Designing a nanobody against a Streptomyces DUF5133 domain-containing protein

How does a binder grip a helical surface that mixes charged and oily groups? This site on a Streptomyces DUF5133 domain-containing protein sets acids and arginines beside tyrosines and valines. Covering the nonpolar surface pays, but any polar group stripped of water along the way needs a new partner.

The target sequence: MLTPSPDVMRTLLARYNELQLRHSQDSDYELQRSLEDVTYTLCVSTGTRTVHDALLAADSILRKAASEEEAAAGIPVQRMTGARPAIPKPRTL

The starting nanobody: QLQLVESGGGLVQAGGSMRLSCAASRNIDYYIVGWHRQAPGKQRELVAKIVGNHIRYADSVKGRFTISRDNTKNTVYLQMNSLKVEDTAVYYCAAFDFLSLGLYWGQGTQVTVSS

Co-folded model of the target and the binder:
């Protein structure tokens, strides 16, 4: 399975994080199904078999995309010495 | 470990019909299940999936393909009607097990649509 676009990946991770948080607070059937659906899509989109591996792959894709965006905007690419711009990190199911 | 075995593929003329089967080695009643396909040199794409009581189809197959499951046989089907040459691909069954949080794939079955 090939690499999805950074925009698609950001949308999937944001959806995953939102659903995971809501599910941890108040579990219901439709919320559970929605979380399962986005998790399936994450695994398929990243070519991984587990949600853990899907989250690692997604993080790698987004970190690479952020570095490439800085280079394309003419911002010098430097060694990271502090926190990069925040990208939502998904929680494990 | 869940095992999935696809069958039913083969050669079919354009306009024809074919039914694919995906037999699971254990009960998959509550799993997300789906069919995907990969044409030569193309990326694997979703064809259809079942999430709870909801079914989703790729736009390219809506109205022609139907996904269903028979829980008494641990089997998922893909009924393909009005087949087109562009439907030629290896078709893969997938299932997601929420207990293990893992995605399982079958080995694939070739579908070839000739004009």
């Amino acid at each position: 399975m090939l690499t999805p676009s950074p925009d698609v990946m950001r949308t999937l991770l944001a959806r995953y994080n939102e659903l995971q948080l809501r599910h941890s607070q108040d579990s219901d059937y439709e919320l559970q199904r929605s979380l399962e659906d986005v998790t399936y899509t994450l695994c398929v989109s990243t070519g991984t078999r587990t949600v853990h591996d899907a989250l690692l792959a997604a993080d790698s894709i987004l970190r690479k995309a952020a570095s490439e965006e800085e280079a394309a905007a003419g911002i010098p690419v430097q060694r990271m010495t502090g926190a990069r711009p925040a990208i939502p990190k998904p929680r494990t199911l | 470990q869940l095992q999935l075995v696809e069958s039913g593929g083969g050669l079919v003329q354009a306009g024809g019909s074919m039914r694919l089967s995906c037999a699971a080695s254990r009960n998959i009643d509550y799993y997300i299940v789906g069919w995907h396909r990969q044409a030569p040199g193309k990326q694997r794409e979703l064809v259809a999936k079942i999430v709870g009581n909801h079914i989703r189809y790729a736009d390219s197959v809506k109205g022609r393909f139907t996904i269903s499951r028979d829980n008494t046989k641990n089997t998922v089907y893909l009924q393909m009607n009005s087949l087109k040459v562009e439907d030629t691909a290896v078709y893969y069954c997938a299932a997601f097990d929420f207990l293990s949080l893992g995605l399982y794939w079958g080995q694939g079955t070739q579908v070839t649509v000739s004009s």

Every structure and binding effect here is computed, not measured. Numbering is sequential along each chain, with no antibody scheme. Each step modifies the reference, the best design so far.

What happens with binder Y30->F and Y104->H? Predicted binding is weaker. The original tyrosines only graze target R33 and R49, respectively, and the variant cannot be placed reliably, so contacts leave the loss unexplained.

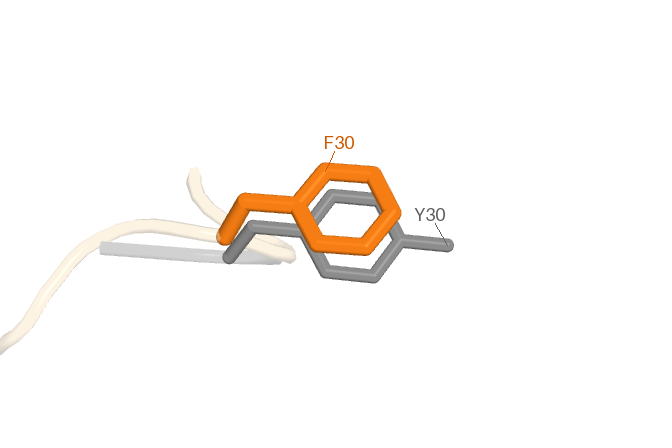
Y30->F overlaid on the earlier pose, with the old side chain gray and the new orange; target residues, blue in other close-ups, are too distant to appear. Throughout, dashed lines are the polar contacts of just the one model drawn; the text goes by what most predictions agree on, which may be fewer bonds.

What about G34->Y with F98->R? The pair is predicted to bind worse. In the reference, binder G34 brushes target Y40 and binder F98 rests against target E36. Crowding or lost packing could be responsible, but the new pose is uncertain.

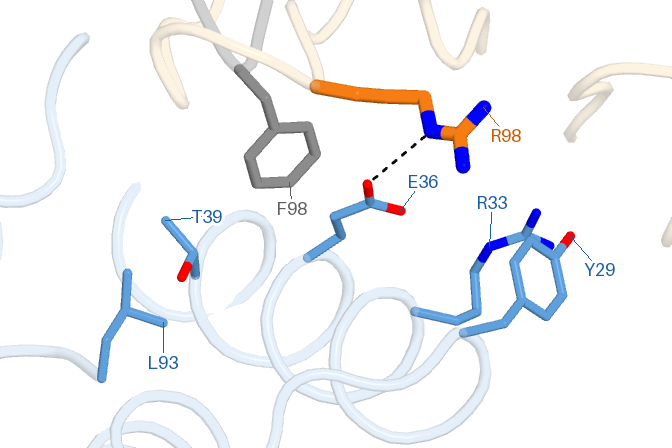
F98->R with target Y29, R33, E36, T39 and L93.

How does L103->M fare in CDR3? It is predicted to diminish binding. The leucine nestles among target Y40, C43, V44 and R49, sharing a backbone hydrogen bond with R49. Methionine yields no dependable pose; since both are hydrophobic, leucine's branched shape probably matters.

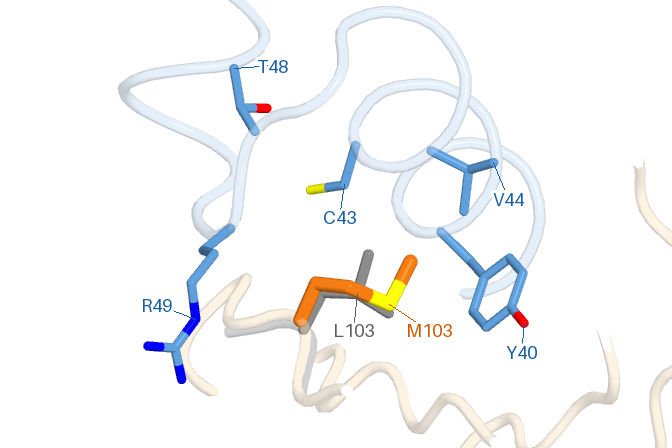
L103->M overlaid on the earlier pose, with target Y40, C43, V44, T48 and R49.

What follows from F98->Y and G102->P? This variant is predicted to bind more weakly, and its placement is unresolved. A hydroxyl joins the ring that meets target E36, while proline restricts the backbone near target R49. Either might disturb the loop.

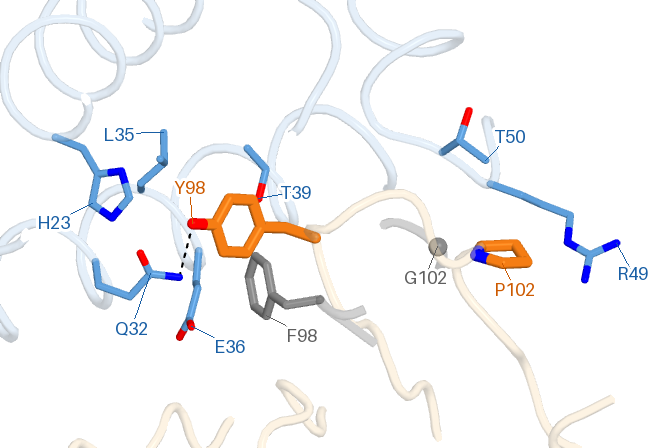
F98->Y and G102->P with target residues including E36, T39, R49 and T50.

And G52->K with Y104->P? Predicted binding weakens. The glycine lightly touches target Y29 and R33, and the tyrosine skims target R49. Both substitutions could limit backbone freedom, though no trustworthy pose confirms this.

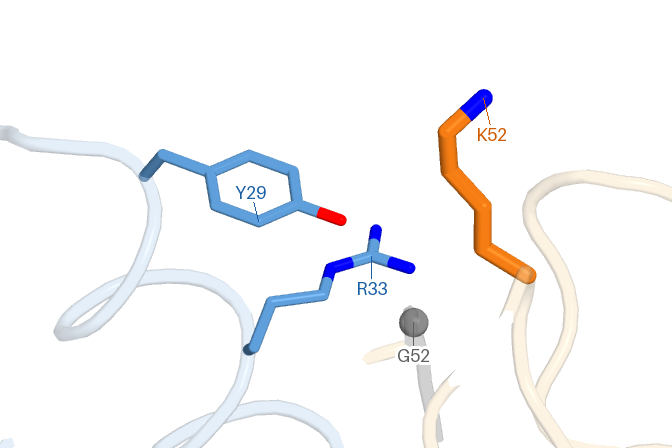
G52->K overlaid on the earlier pose, with target Y29 and R33.

What do G34->M and L103->F do? Together they are predicted to diminish binding. Both add bulk near target Y40, where space may be limited, but the variant's contacts are uncertain. The starting design remains the reference.

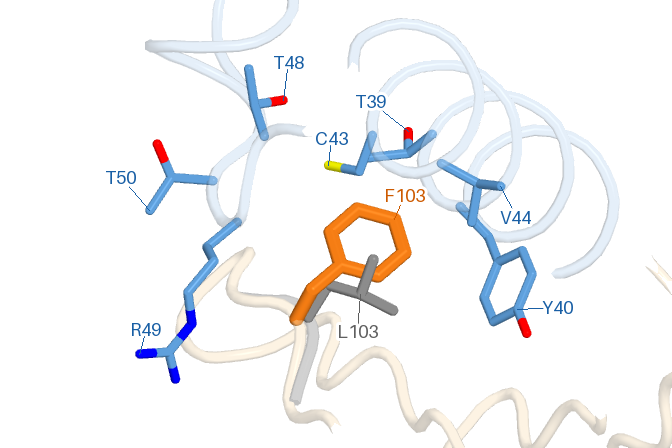
L103->F overlaid on the earlier pose, with target residues including Y40, C43, V44 and R49.

What comes of F96->L? The variant is predicted to bind more tightly and becomes the reference. Leucine lies against target T39 and Y40, as phenylalanine does, and binder Y104 now packs against target R49. The smaller side chain may let CDR3 settle more comfortably.

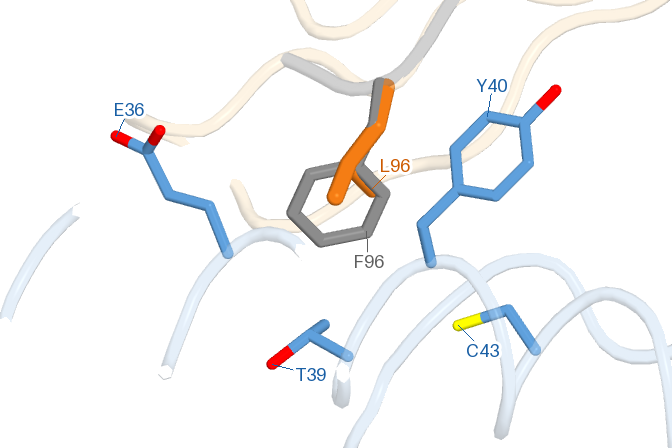
F96->L with target E36, T39, Y40 and C43.

How about H54->R and L99->R? Predicted binding is stronger, and both are carried forward. Where histidine has no stable partner, binder R54 forms a salt bridge with target E30. Position 99 makes no lasting contact before or after, so the bridge is the likelier cause, although this step does not separate them.

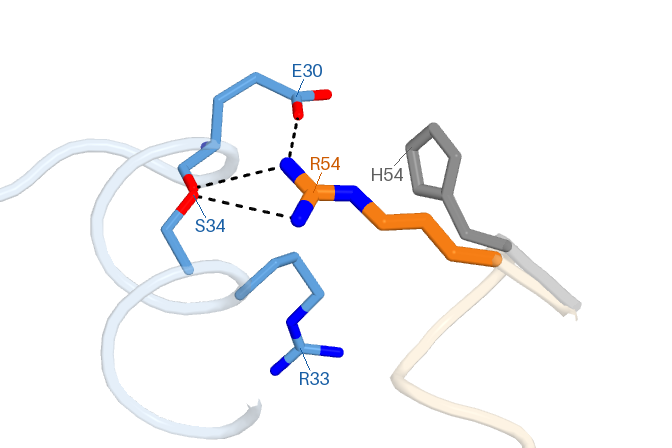
H54->R with target E30, R33 and S34.

Where do N53->D and G102->S lead? They are predicted to boost binding, and both enter the reference. Asparagine merely grazes target Y29, whereas aspartate, a good acceptor, hydrogen-bonds to it and packs against it. The serine only brushes target R49 and T50. Elsewhere, binder V51 gains packing with target E36, and binder L101 gains a backbone hydrogen bond with target V51. Binder Q43 and F98 lose contacts with target T3 and Q32, respectively. The credit belongs to the pair.

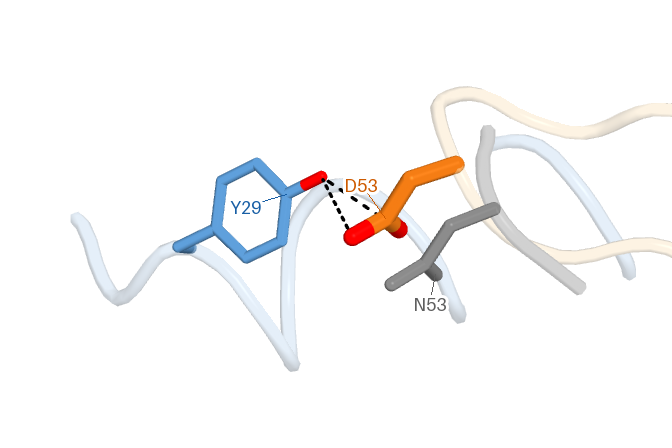
N53->D with target Y29.

What is the effect of R54->K? The lysine variant is predicted to bind worse. Besides its salt bridge, the arginine hydrogen-bonds to target S34 and the E30 backbone, and lies along target R33. Lysine scarcely reaches E30, and binder K49 loses its hydrogen bond to target T41. Charge alone seems insufficient without arginine's reach and multiple donors.

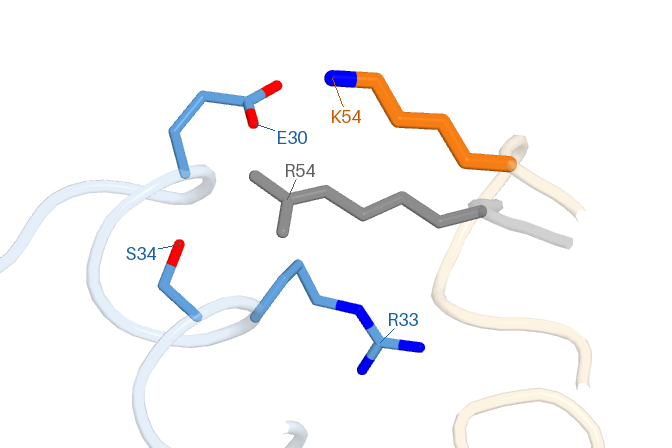
R54->K with target E30, R33 and S34.

How does CDR1 respond to I32->N? Predicted binding is much weaker. Isoleucine's packing against target E36 and Y40 gives way to a hydrogen bond with E36, and binder A94 and F98 also lose packing. Apparently the polar bond cannot repay the lost nonpolar contact.

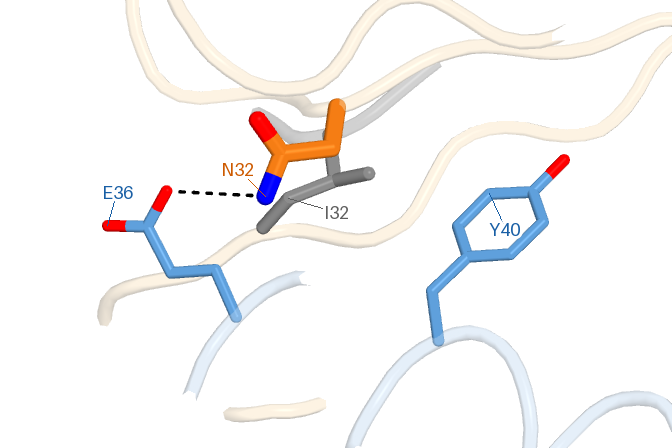
I32->N with target E36 and Y40.

What if V51->Q accompanies L96->M? The design is predicted to bind more weakly. Valine covers target R33, E36 and D37; glutamine hydrogen-bonds to E36 and the R33 backbone but packs only against R33. Methionine keeps leucine's contacts and adds target C43. Meanwhile, binder D53 lets go of target Y29 and binder K49 of target T41, losses that may outweigh the gains.

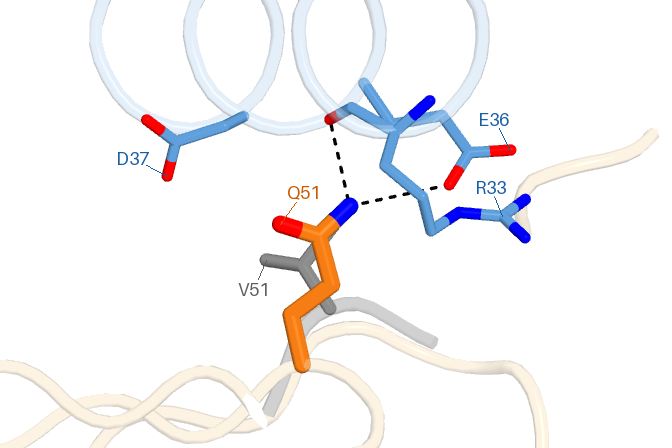
V51->Q with target R33, E36 and D37.

What results from R54->G with S102->N? They are predicted to diminish binding. Glycine gives up arginine's network with target E30, R33 and S34, while asparagine, like serine, only skims target R49 and T50. The missing arginine is the more plausible cause.

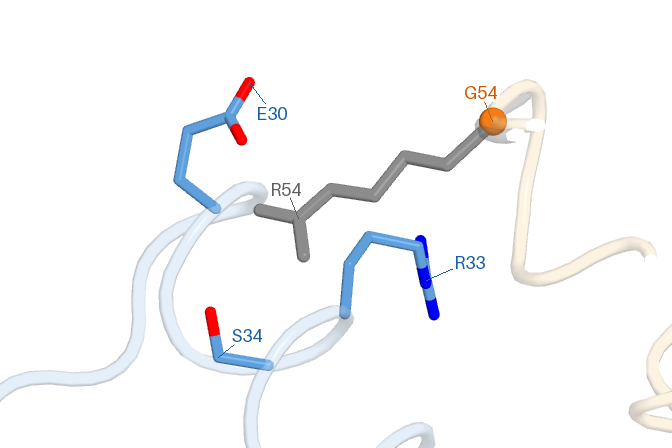
R54->G with target E30, R33 and S34.

How do V33->K and K49->I turn out? The variant is predicted to bind far worse. Binder K49 pairs with target D37, lies against Y40 and hydrogen-bonds to T41; isoleucine instead meets target V44 in a changed pose. Binder position 33 loses its faint touch on target Y40. K49 may help set the orientation, though either substitution could contribute.

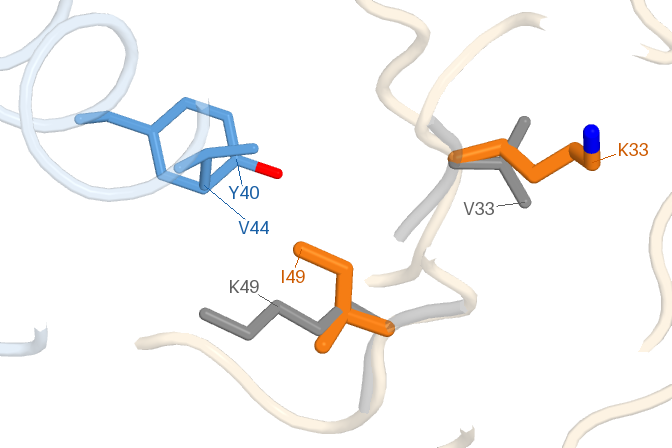
K49->I and V33->K with target Y40 and V44, the old binder overlaid on the new pose.

And R54->E together with L103->T? Predicted binding is far weaker, with no reliable pose. Glutamate could repel target E30, arginine's former partner, and the smaller, polar threonine probably fills leucine's place by target Y40 and V44 poorly.

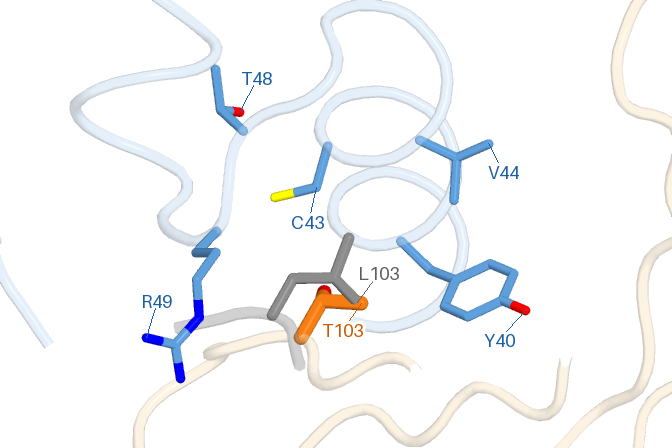
L103->T with target Y40, C43, V44, T48 and R49.

What do I32->Y and V51->N bring? The pair is predicted to bind worse. Tyrosine keeps isoleucine's partners and adds packing and a hydrogen bond with target D37. Asparagine trades valine's packing for hydrogen bonds to target E36 and the R33 backbone. Binder K49 loses contact with target Y40 and T41, and binder R54 with the target E30 backbone, suggesting that the new bonds come at their neighbors' expense.

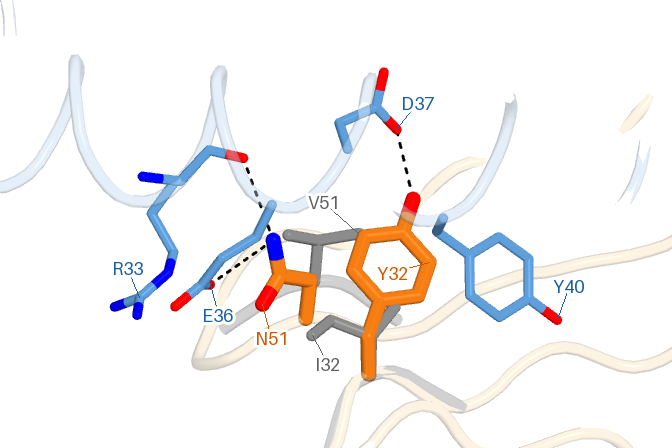
I32->Y and V51->N with target R33, E36, D37 and Y40.

The best design overall carries F96->L, H54->R, L99->R, N53->D and G102->S. It is predicted to bind far more tightly than the start, with moderate confidence in the modelled interface.

Its sequence: QLQLVESGGGLVQAGGSMRLSCAASRNIDYYIVGWHRQAPGKQRELVAKIVGDRIRYADSVKGRFTISRDNTKNTVYLQMNSLKVEDTAVYYCAALDFRSLSLYWGQGTQVTVSS

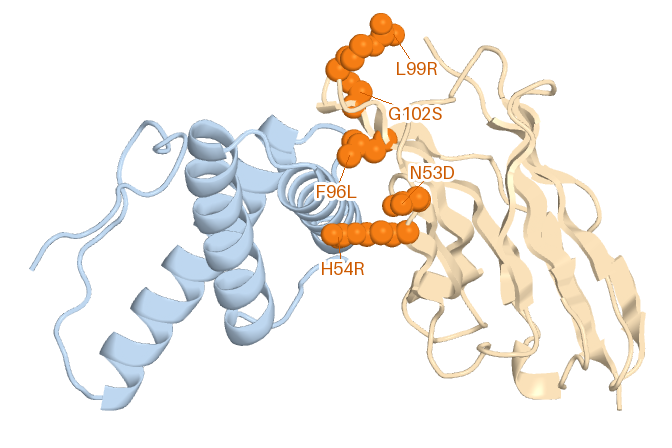
The final complex, with the target pale blue, the binder pale orange and side chains that differ from the start as orange spheres.

So what does this target want? Around target Y40, the predictions favor branched hydrophobic side chains at binder I32, L96 and L103, in an interface that also has binder H36 hydrogen-bonding to that tyrosine. Binder V51 and F98 extend the packing along the helix, while binder L101 and L103 pair their backbones with the adjoining target loop. The favored polar matches are binder K49 with target D37, binder D53 with target Y29, and specifically arginine at binder position 54 with target E30.

The predictions discourage exchanging nonpolar packing for extra hydrogen bonds, or treating lysine as arginine's equal at 54 and methionine as leucine's at 103. More tentatively, since these substitutions come only in pairs, they disfavor enlarging binder G34 or G52 and placing proline at 102 or 104.